Researcher: The target is a GRAM domain-containing protein from Myxococcota.

Target sequence: MGFDAWWVPDVPLDDGEQVALEILANHTVSRWRAVGGKLALTDRRLRFRPNRVDRSLGGEVWSVPLDQIADVGRQPRTWNLFDGGLRTRLRVTTRDGAAHLFVVNRLGRVVDAIAAARGGLPV

Starting minibinder: NLLEPRIRRFRRLAERFLEIIARVRAGEGGGGEERRRRRREAIRALRELSPFDEEFLSHIEQQPPDDDDFILLVEQVVNINLNVFQRVLRAQQ

Structure prediction before any mutation:
Amino acid sequence: MGFDAWWVPDVPLDDGEQVALEILANHTVSRWRAVGGKLALTDRRLRFRPNRVDRSLGGEVWSVPLDQIADVGRQPRTWNLFDGGLRTRLRVTTRDGAAHLFVVNRLGRVVDAIAAARGGLPV
Amino acid sequence: NLLEPRIRRFRRLAERFLEIIARVRAGEGGGGEERRRRRREAIRALRELSPFDEEFLSHIEQQPPDDDDFILLVEQVVNINLNVFQRVLRAQQ
């Protein structure tokens, strides 16, 4: 078992679900906390899984179907050290109006991948 | 004033976090030995910041990620430590 599987425990996908992209990410959950883990883009949804330590501290799996993503873009830096705000973040806006923020590497590539998975519409 | 020593400790944690990031970034253009040296220095600093993560750091040393992923993993460890520290402060009140 490699480091990645040890650090971020697997959670089973649906039968037939295919992963297009899987990367390390930090999920902003409040102004005082970012939960570390992995973000996965599949043919059905965008899913975040916390690392083993953050999970033990109450970090949660987050999942949104692709058809519930209203917009994907960037959140400018806020300079807040505690919530991942030292970085420009991935911003995923769901149809209920909520914004979900993630620190990721290769942000532009991730934005493009999510937009393509939604059927190629620009966000 | 009872919050002043706690605020100073939070500032020191943030300063150490920035130092760790700076050491990893300083190694990004260097040769292999310089990059390995700076990464070892960052791992040593992480052990001072997050002593309960020794198994984590041993895994990183055995299977080193690329530099961008290493920075993100360091950020995850720092965020865990800040969260634990905040929980300790709340429990003392």
């Amino acid at each position: 078992m490699g480091f990645d599987a040890w650090w971020v425990p697997d959670v089973p996908l649906d039968d037939g679900e295919q992963v297009a992209l899987e990367i390390l990410a930090n999920h902003t959950v409040s102004r005082w906390r970012a939960v570390g883990g992995k973000l996965a883009l599949t043919d059905r949804r965008l899913r975040f899984r916390p690392n083993r330590v953050d999970r033990s501290l109450g970090g949660e799996v987050w999942s949104v179907p692709l058809d519930q993503i209203a917009d994907v873009g960037r959140q400018p830096r806020t300079w807040n050290l505690f919530d991942g705000g030292l970085r420009t973040r991935l911003r995923v806006t769901t149809r209920d109006g909520a914004a979900h923020l993630f620190v990721v590497n290769r942000l532009g590539r991730v934005v493009d991948a999510i937009a393509a998975a939604r059927g190629g519409l620009p966000v | 004033n009872l919050l002043e020593p706690r605020i100073r400790r939070f500032r020191r944690l943030a300063e150490r976090f920035l130092e760790i990031i700076a050491r990893v970034r300083a190694g990004e253009g260097g040769g292999g030995e310089e990059r390995r040296r700076r990464r070892r220095e960052a791992i040593r600093a992480l052990r001072e910041l997050s002593p309960f993560d020794e198994e984590f750091l041993s895994h990183i040393e055995q299977q080193p990620p690329d530099d961008d992923d290493f920075i993100l993993l360091v950020e995850q460890v720092v965020n865990i430590n800040l969260n634990v520290f905040q929980r300790v402060l709340r429990a003392q009140q």

All structures and binding changes here are computed predictions, not measurements.

Would you expect F17Y/I80L/Q86M to help this binder engage the target? Its Ile80 packs against target Trp7, Val53 and Asp54, while Phe17 grazes target Leu86, and Gln86 grazes Trp32 and Phe82.

Modeller: No, predicted engagement seems unaffected, so we keep the starting design. Leu80 retains target Val53 and Asp54, though not Trp7, and Tyr17 and Met86 make no lasting contact. The similar hydrophobic side chain at 80 probably does much the same job.

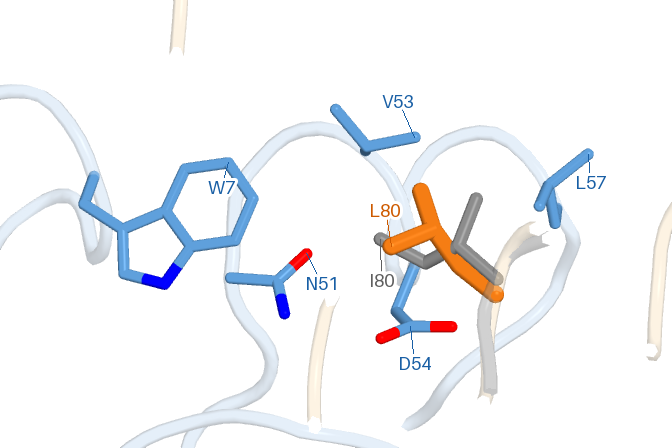
I80L beside target Trp7, Val53 and Asp54, with the old side chain gray, the new one orange and target residues blue. These views use one predicted model apiece and draw its polar contacts as dashes; the text counts only contacts that most of the models share.

Researcher: Binder Gln76, in helix 4, hydrogen-bonds to target Trp7, Asn26, Asn51 and the backbone of Ala25 and Gly37, and rests on Gly36. After Q76L, how well does this binder bind?

Modeller: Far less well, the model predicts, and it cannot place the binder confidently. Leucine's side chain neither donates nor accepts hydrogen bonds, so it probably leaves those polar partners unsatisfied.

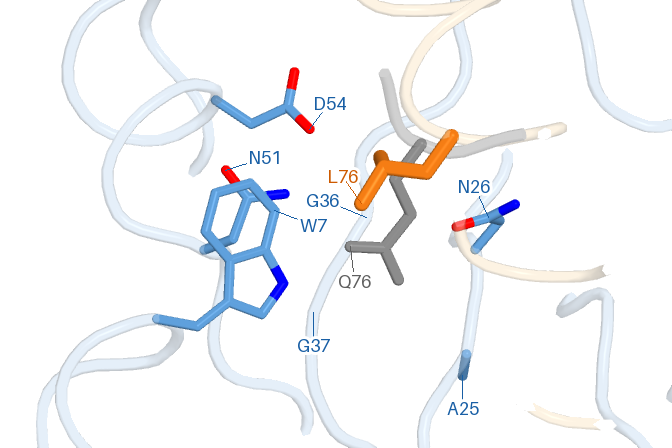
Q76L among target Trp7, Ala25, Asn26, Gly37 and Asn51.

Researcher: Is F17Q/L72W/R87P neutral for binding? Binder Phe17 brushes target Leu86, Leu72 packs against Leu24, and Arg87 lies against Leu57, hydrogen-bonding to its backbone.

Modeller: No, it's predicted to be severely detrimental, with no reliable bound arrangement. Proline could disrupt helix 4, tryptophan could crowd the interface, and losing phenylalanine could weaken the fold. These possibilities can't be separated.

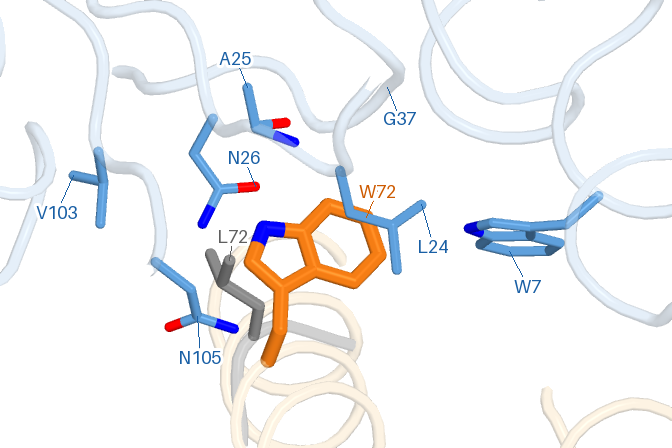
L72W near target Leu24, Ala25, Val103 and Asn105.

Researcher: Would D69Y tighten or loosen the grip? Binder Asp69, in helix 4, touches target Leu24 and hydrogen-bonds to Asn105.

Modeller: Loosen it, according to the prediction. Tyr69 keeps target Leu24 but hydrogen-bonds to Asp4 instead of Asn105. Binder Glu55 and His59 also lose their packing on target Trp6, and Leu73 on Leu24, suggesting that the bulky ring shifts how the binder sits.

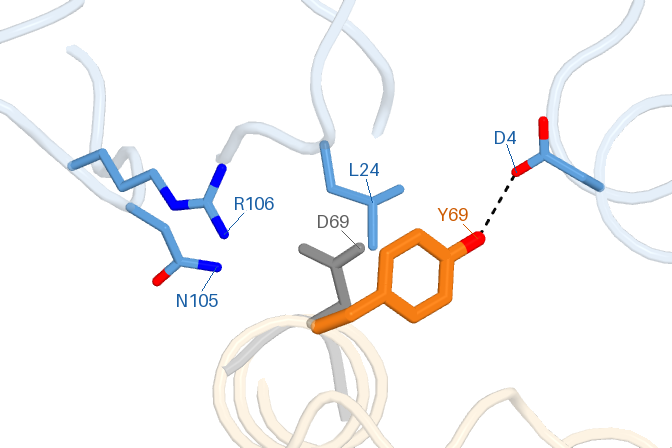
D69Y with target Asp4, Leu24 and Asn105.

Researcher: Assess whether F56I/H59D is likely to gain or lose affinity. In binder helix 3, Phe56 contacts target Phe3, Trp6 and Trp7, and His59 contacts Phe3 and Trp6.

Modeller: Likely neither; predicted affinity holds, and the starting design stays. Ile56 still packs against target Trp6 and Trp7, while Asp59 only skims Phe3 and Trp6. This aromatic patch apparently doesn't demand rings at these positions.

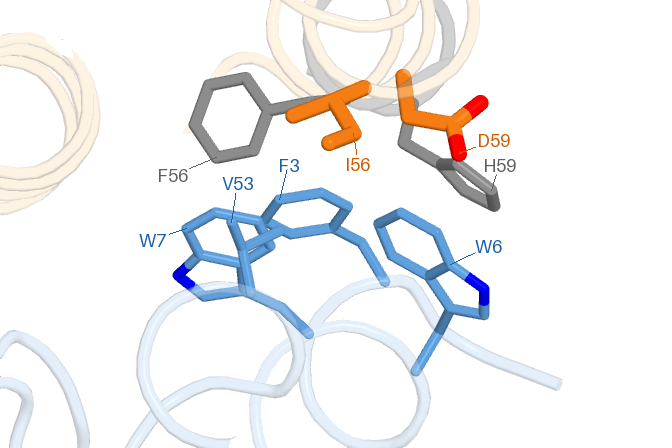
F56I/H59D facing target Phe3, Trp6, Trp7 and Val53.

Researcher: How does binding shift, if at all, with R87F? Binder Arg87 packs and hydrogen-bonds at target Leu57, but sits near the similarly charged Arg33.

Modeller: It shifts downward in the prediction. Phe87 hardly reaches target Leu57, although binder Val84 now packs there. Losing the backbone hydrogen bond and arginine's close fit probably outweighs any relief from repulsion.

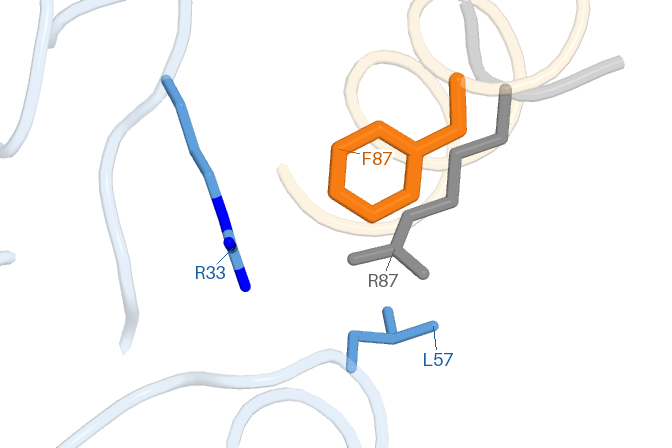
R87F beside target Arg33 and Leu57.

Researcher: Binder Leu18, in helix 1, has no consistent contact with the target. Would you expect L18Q to help engagement?

Modeller: Yes, it's predicted to help, and this becomes the best design so far. Gln18 lightly touches target Leu81 and Leu86, which is too little contact to explain the gain.

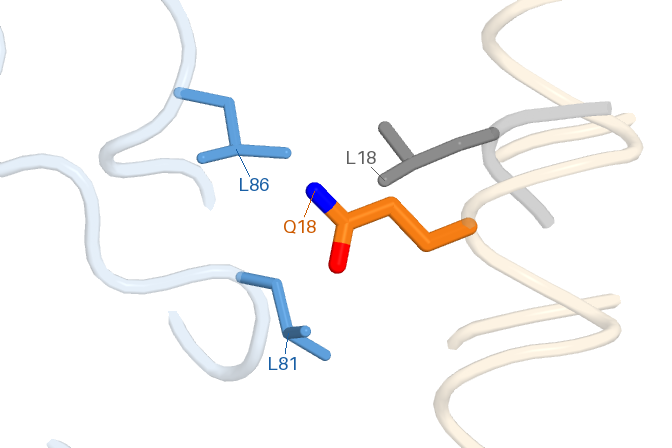
L18Q near target Leu81 and Leu86.

Researcher: With Gln18 carried forward, how well does the binder bind after Q63D? Its loop residue Gln63 rests against target Phe3.

Modeller: Probably about as well as before, by the prediction, so the change isn't kept. Asp63 only grazes target Phe3, suggesting that this loop contact contributes little.

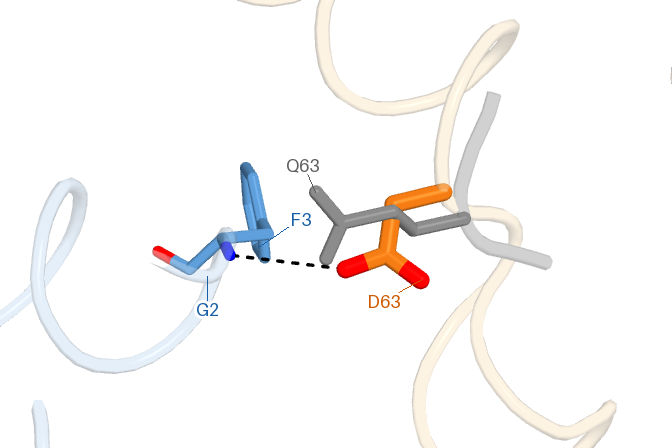
Q63D beside target Gly2 and Phe3.

Researcher: Is A14D/N79P neutral? Binder Ala14 has no stable target contact, and Asn79 brushes target Asn26, Ala34, Leu81 and Phe82.

Modeller: No, it's strongly detrimental in the model. Asp14 grazes target Leu81, Pro79 grazes Ala34, and binder Asp68 loses its packing on target Asn105. Proline may distort helix 4, and aspartate puts a charge beside a hydrophobic loop; either could contribute.

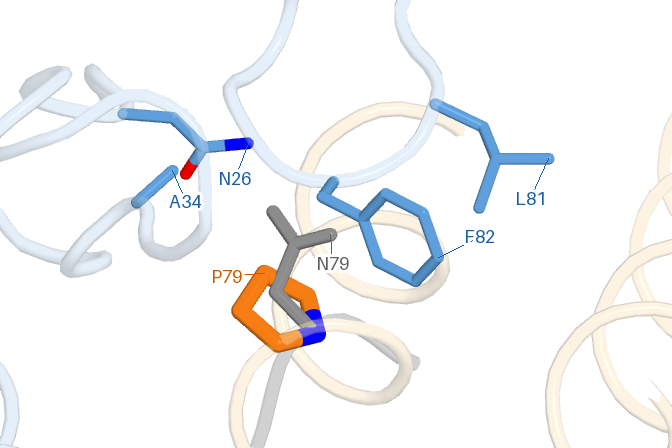
N79P with target Asn26, Ala34, Leu81 and Phe82.

Researcher: Would F10L/N79P tighten or loosen the grip? Binder Phe10 packs against target Phe82, and Asn79 has those same light contacts.

Modeller: The prediction is a looser grip. Leu10 scarcely touches target Phe82, while Pro79 packs against Ala34. Proline lacks the backbone hydrogen a helix needs, making it a plausible cause, though it isn't tested alone.

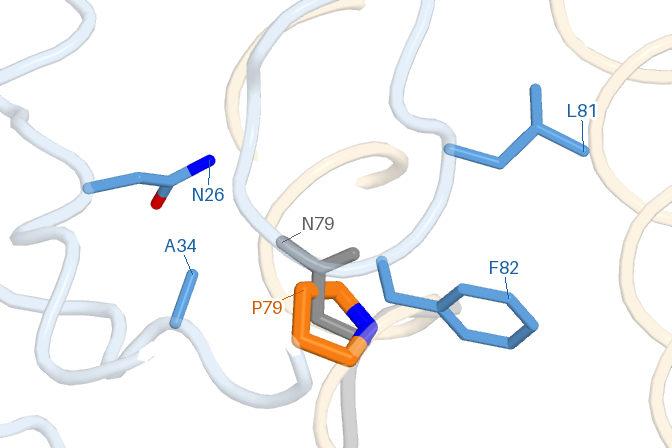
N79P near target Asn26, Ala34, Leu81 and Phe82.

Researcher: Is F10L/F56I/Q63A likely to gain or lose affinity? Binder Phe10 contacts target Phe82, Phe56 contacts Phe3, Trp6 and Trp7, and Gln63 contacts Phe3.

Modeller: It's predicted to gain affinity, and all three changes join Gln18 in the best design so far. Leu10 packs against target Trp32 and Phe82, Ile56 against Trp7 and Val53, and Ala63 lets go. Binder Ala14 now meets target Phe82, Asn79 packs against Ala34, and Glu75 hydrogen-bonds to Asn26. Smaller side chains may let the helices settle better, but no single change can take the credit.

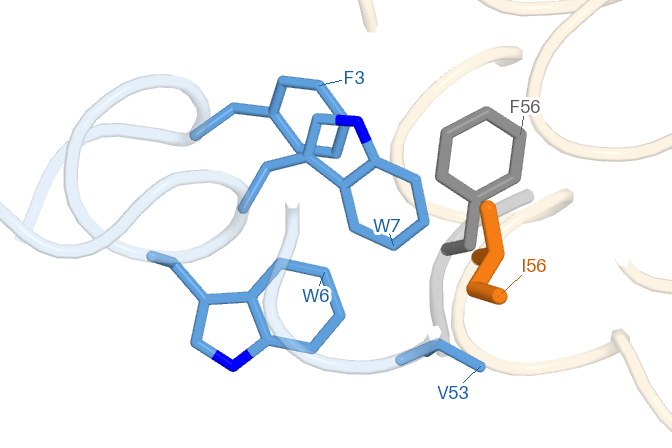
F56I facing target Phe3, Trp6, Trp7 and Val53.

Researcher: How does binding shift with Q76L on this design? Binder Gln76 still has its hydrogen-bond network around target Trp7, Asn26 and Asn51.

Modeller: Predicted binding shifts downward. Leu76 packs against target Trp7, Asn26 and Gly36, but the network is gone, and binder Glu75 loses its bond to target Asn26. In both backgrounds, hydrophobic bulk seems a poor substitute for glutamine's amide.

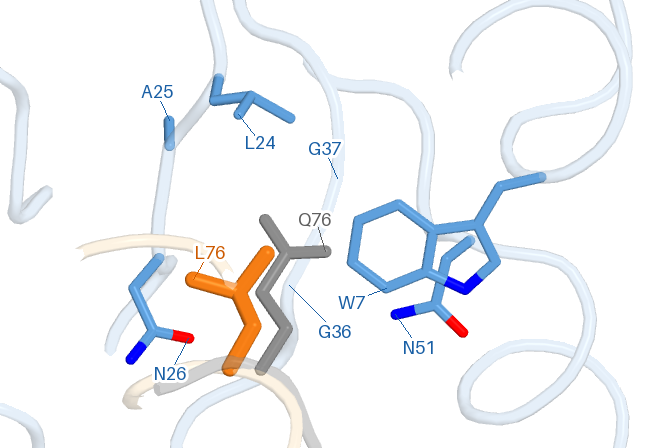
Q76L among target Trp7, Asn26, Gly36 and Asn51.

Researcher: Would you expect I56T/L73M/L82Q to help? Binder Ile56 packs against target Trp7 and Val53, Leu73 against Phe3 and Leu24, and Leu82 against Phe82.

Modeller: No, it's expected to hinder engagement. Thr56 only skims target Phe3 and Trp6, Met73 contacts Trp7 and Leu24, and Gln82 stays on Phe82. Polar side chains facing aromatic surfaces may be the cost, though methionine could matter too.

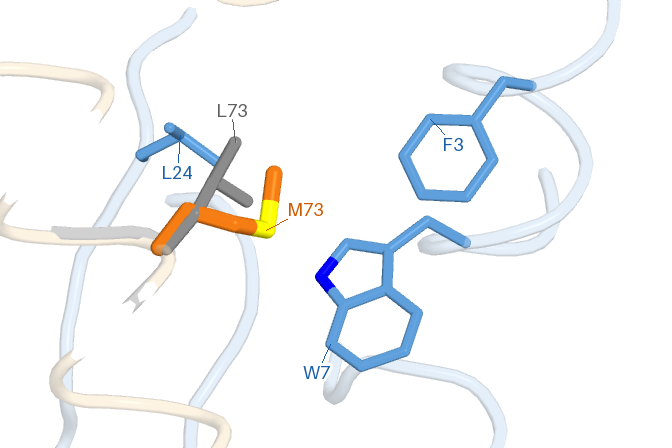
L73M beside target Phe3, Trp7 and Leu24.

Researcher: Binder Leu72 now lies against target Leu24, Ala25, Val104 and Asn105. After L72A, how well does it bind?

Modeller: About as well as before in the model, and we keep leucine. Ala72 retains only target Leu24, while binder Leu73 gains Trp7 and Gln18 hydrogen-bonds to the backbone of target Leu81. Such adjustments may compensate for the lost packing.

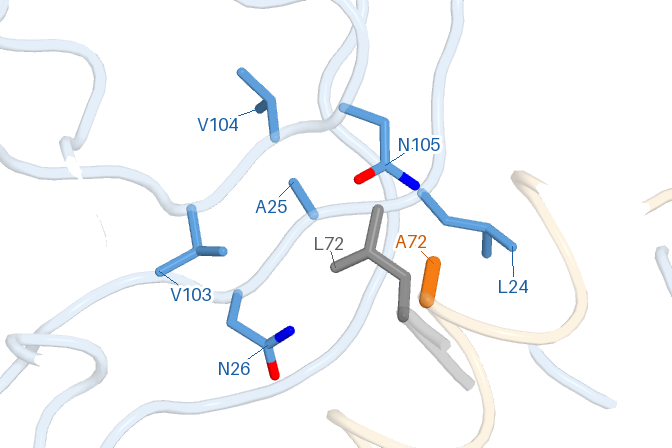
L72A with target Leu24, Ala25, Val104 and Asn105.

Researcher: Is I71Y neutral? Binder Ile71, in helix 4, just brushes target Arg87.

Modeller: No, it's predicted to be detrimental. Tyr71 makes only glancing contact with target Arg87 and Asn105, so the larger ring adds little. The contacts don't explain the loss.

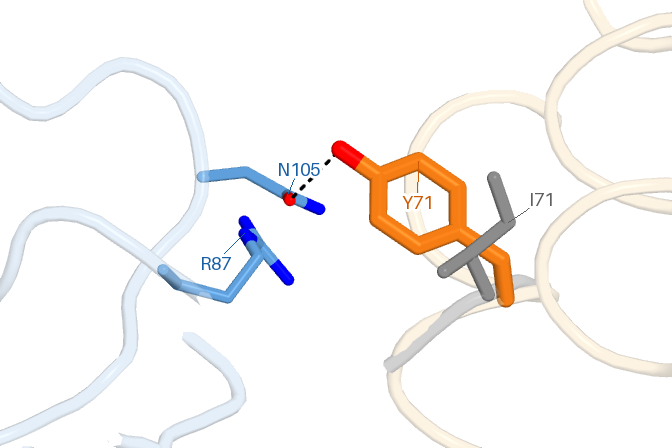
I71Y near target Arg87 and Asn105.

Researcher: Would I56S/N79Q tighten or loosen the grip? Binder Ile56 contacts target Trp7 and Val53, and Asn79 contacts Ala34.

Modeller: Loosen it, the model suggests. Ser56 keeps only target Trp7. Gln79 adds a hydrogen bond to the backbone of target Ala34, but binder Glu75 loses its bond to target Asn26. Reduced hydrophobic cover at 56 would fit the threonine result, though neither is isolated.

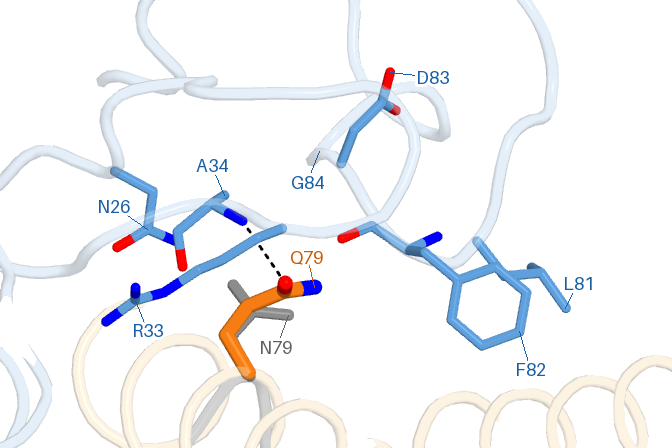
N79Q beside target Asn26, Ala34 and Phe82.

Researcher: Assess whether A22L/R25L is likely to gain or lose affinity. In binder helix 1, Ala22 makes no sustained target contact, and Arg25 sits close to target Arg87.

Modeller: A gain is predicted, making this the best design so far. Leu25 packs against target Arg87, and Leu22 brushes Trp79 and Leu86. Binder Gln18, Ile21 and Ile71 now pack against target Leu81, Leu86 and Arg87, respectively. Replacing charge repulsion with hydrophobic contact plausibly seats helix 1 better, although the two changes aren't separated.

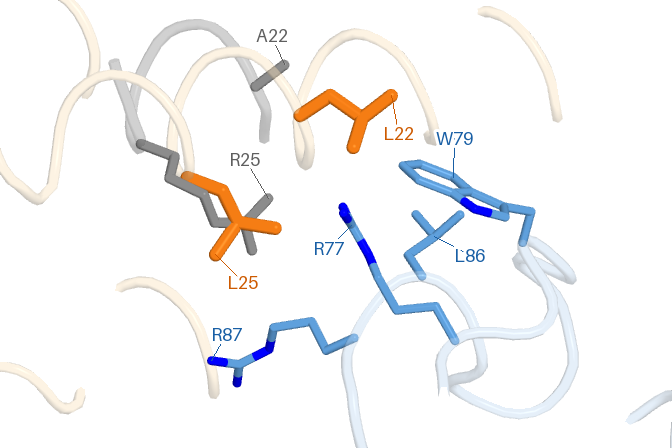
A22L/R25L facing target Trp79, Leu86 and Arg87.

Researcher: With both leucines kept, how does binding shift with I71Y/N79Y? Binder Ile71 rests on target Arg87, and Asn79 on Ala34.

Modeller: Downward, in the prediction. Tyr71 stays on target Arg87, and Tyr79 reaches Asn26, Ala34 and Gly84. However, binder Gln18 loses its packing on target Leu81, and Leu25 on Arg87. The rings may displace helix 1, and I71Y was already unfavorable alone.

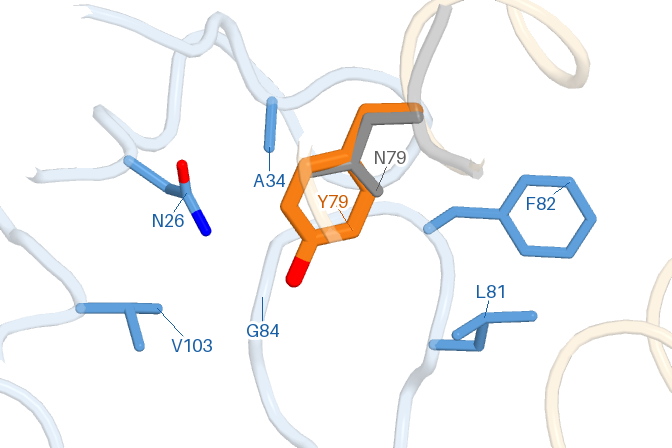
N79Y among target Asn26, Ala34 and Gly84.

Researcher: Which design is best overall?

Modeller: The one carrying F10L/L18Q/A22L/R25L/F56I/Q63A. It is predicted to bind far better than the starting design, with a confidently modelled interface.

Final sequence: NLLEPRIRRLRRLAERFQEIILRVLAGEGGGGEERRRRRREAIRALRELSPFDEEILSHIEQAPPDDDDFILLVEQVVNINLNVFQRVLRAQQ

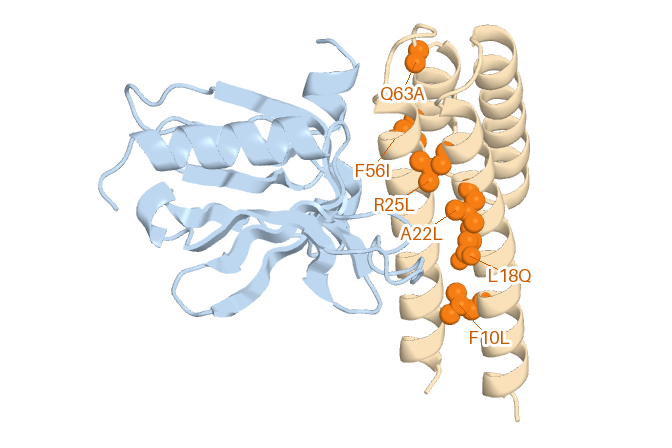
The final complex, with the target pale blue, the binder pale orange and side chains that differ from the start as orange spheres.

Researcher: What does this target want from a binder?

Modeller: The predictions favor a helix 4 with well-placed polar groups. Binder Gln76 has the clearest support, its amide bonding to target Trp7, Asn26, Asn51 and nearby backbone. Binder Asp69 beside target Leu24 and Arg87 at the backbone of target Leu57 both fare better than aromatic replacements.

Around these, they favor medium-sized hydrophobic side chains: binder Ile56, Leu73 and Ile80 against the target patch around Trp7, and binder Leu10, Ile21, Leu25 and Leu82 along the target loop from Leu81 to Arg87. Most of that evidence comes from combined changes or contacts alone. Glutamine is preferred to leucine at binder position 18, while 63 and 72 tolerate smaller residues.

They disfavor leucine at binder position 76 and aromatic rings at 69, 71 and 87. With less certainty, they also argue against proline in helix 4, small polar residues at 56, replacing Asn79, and a positive charge facing target Arg87.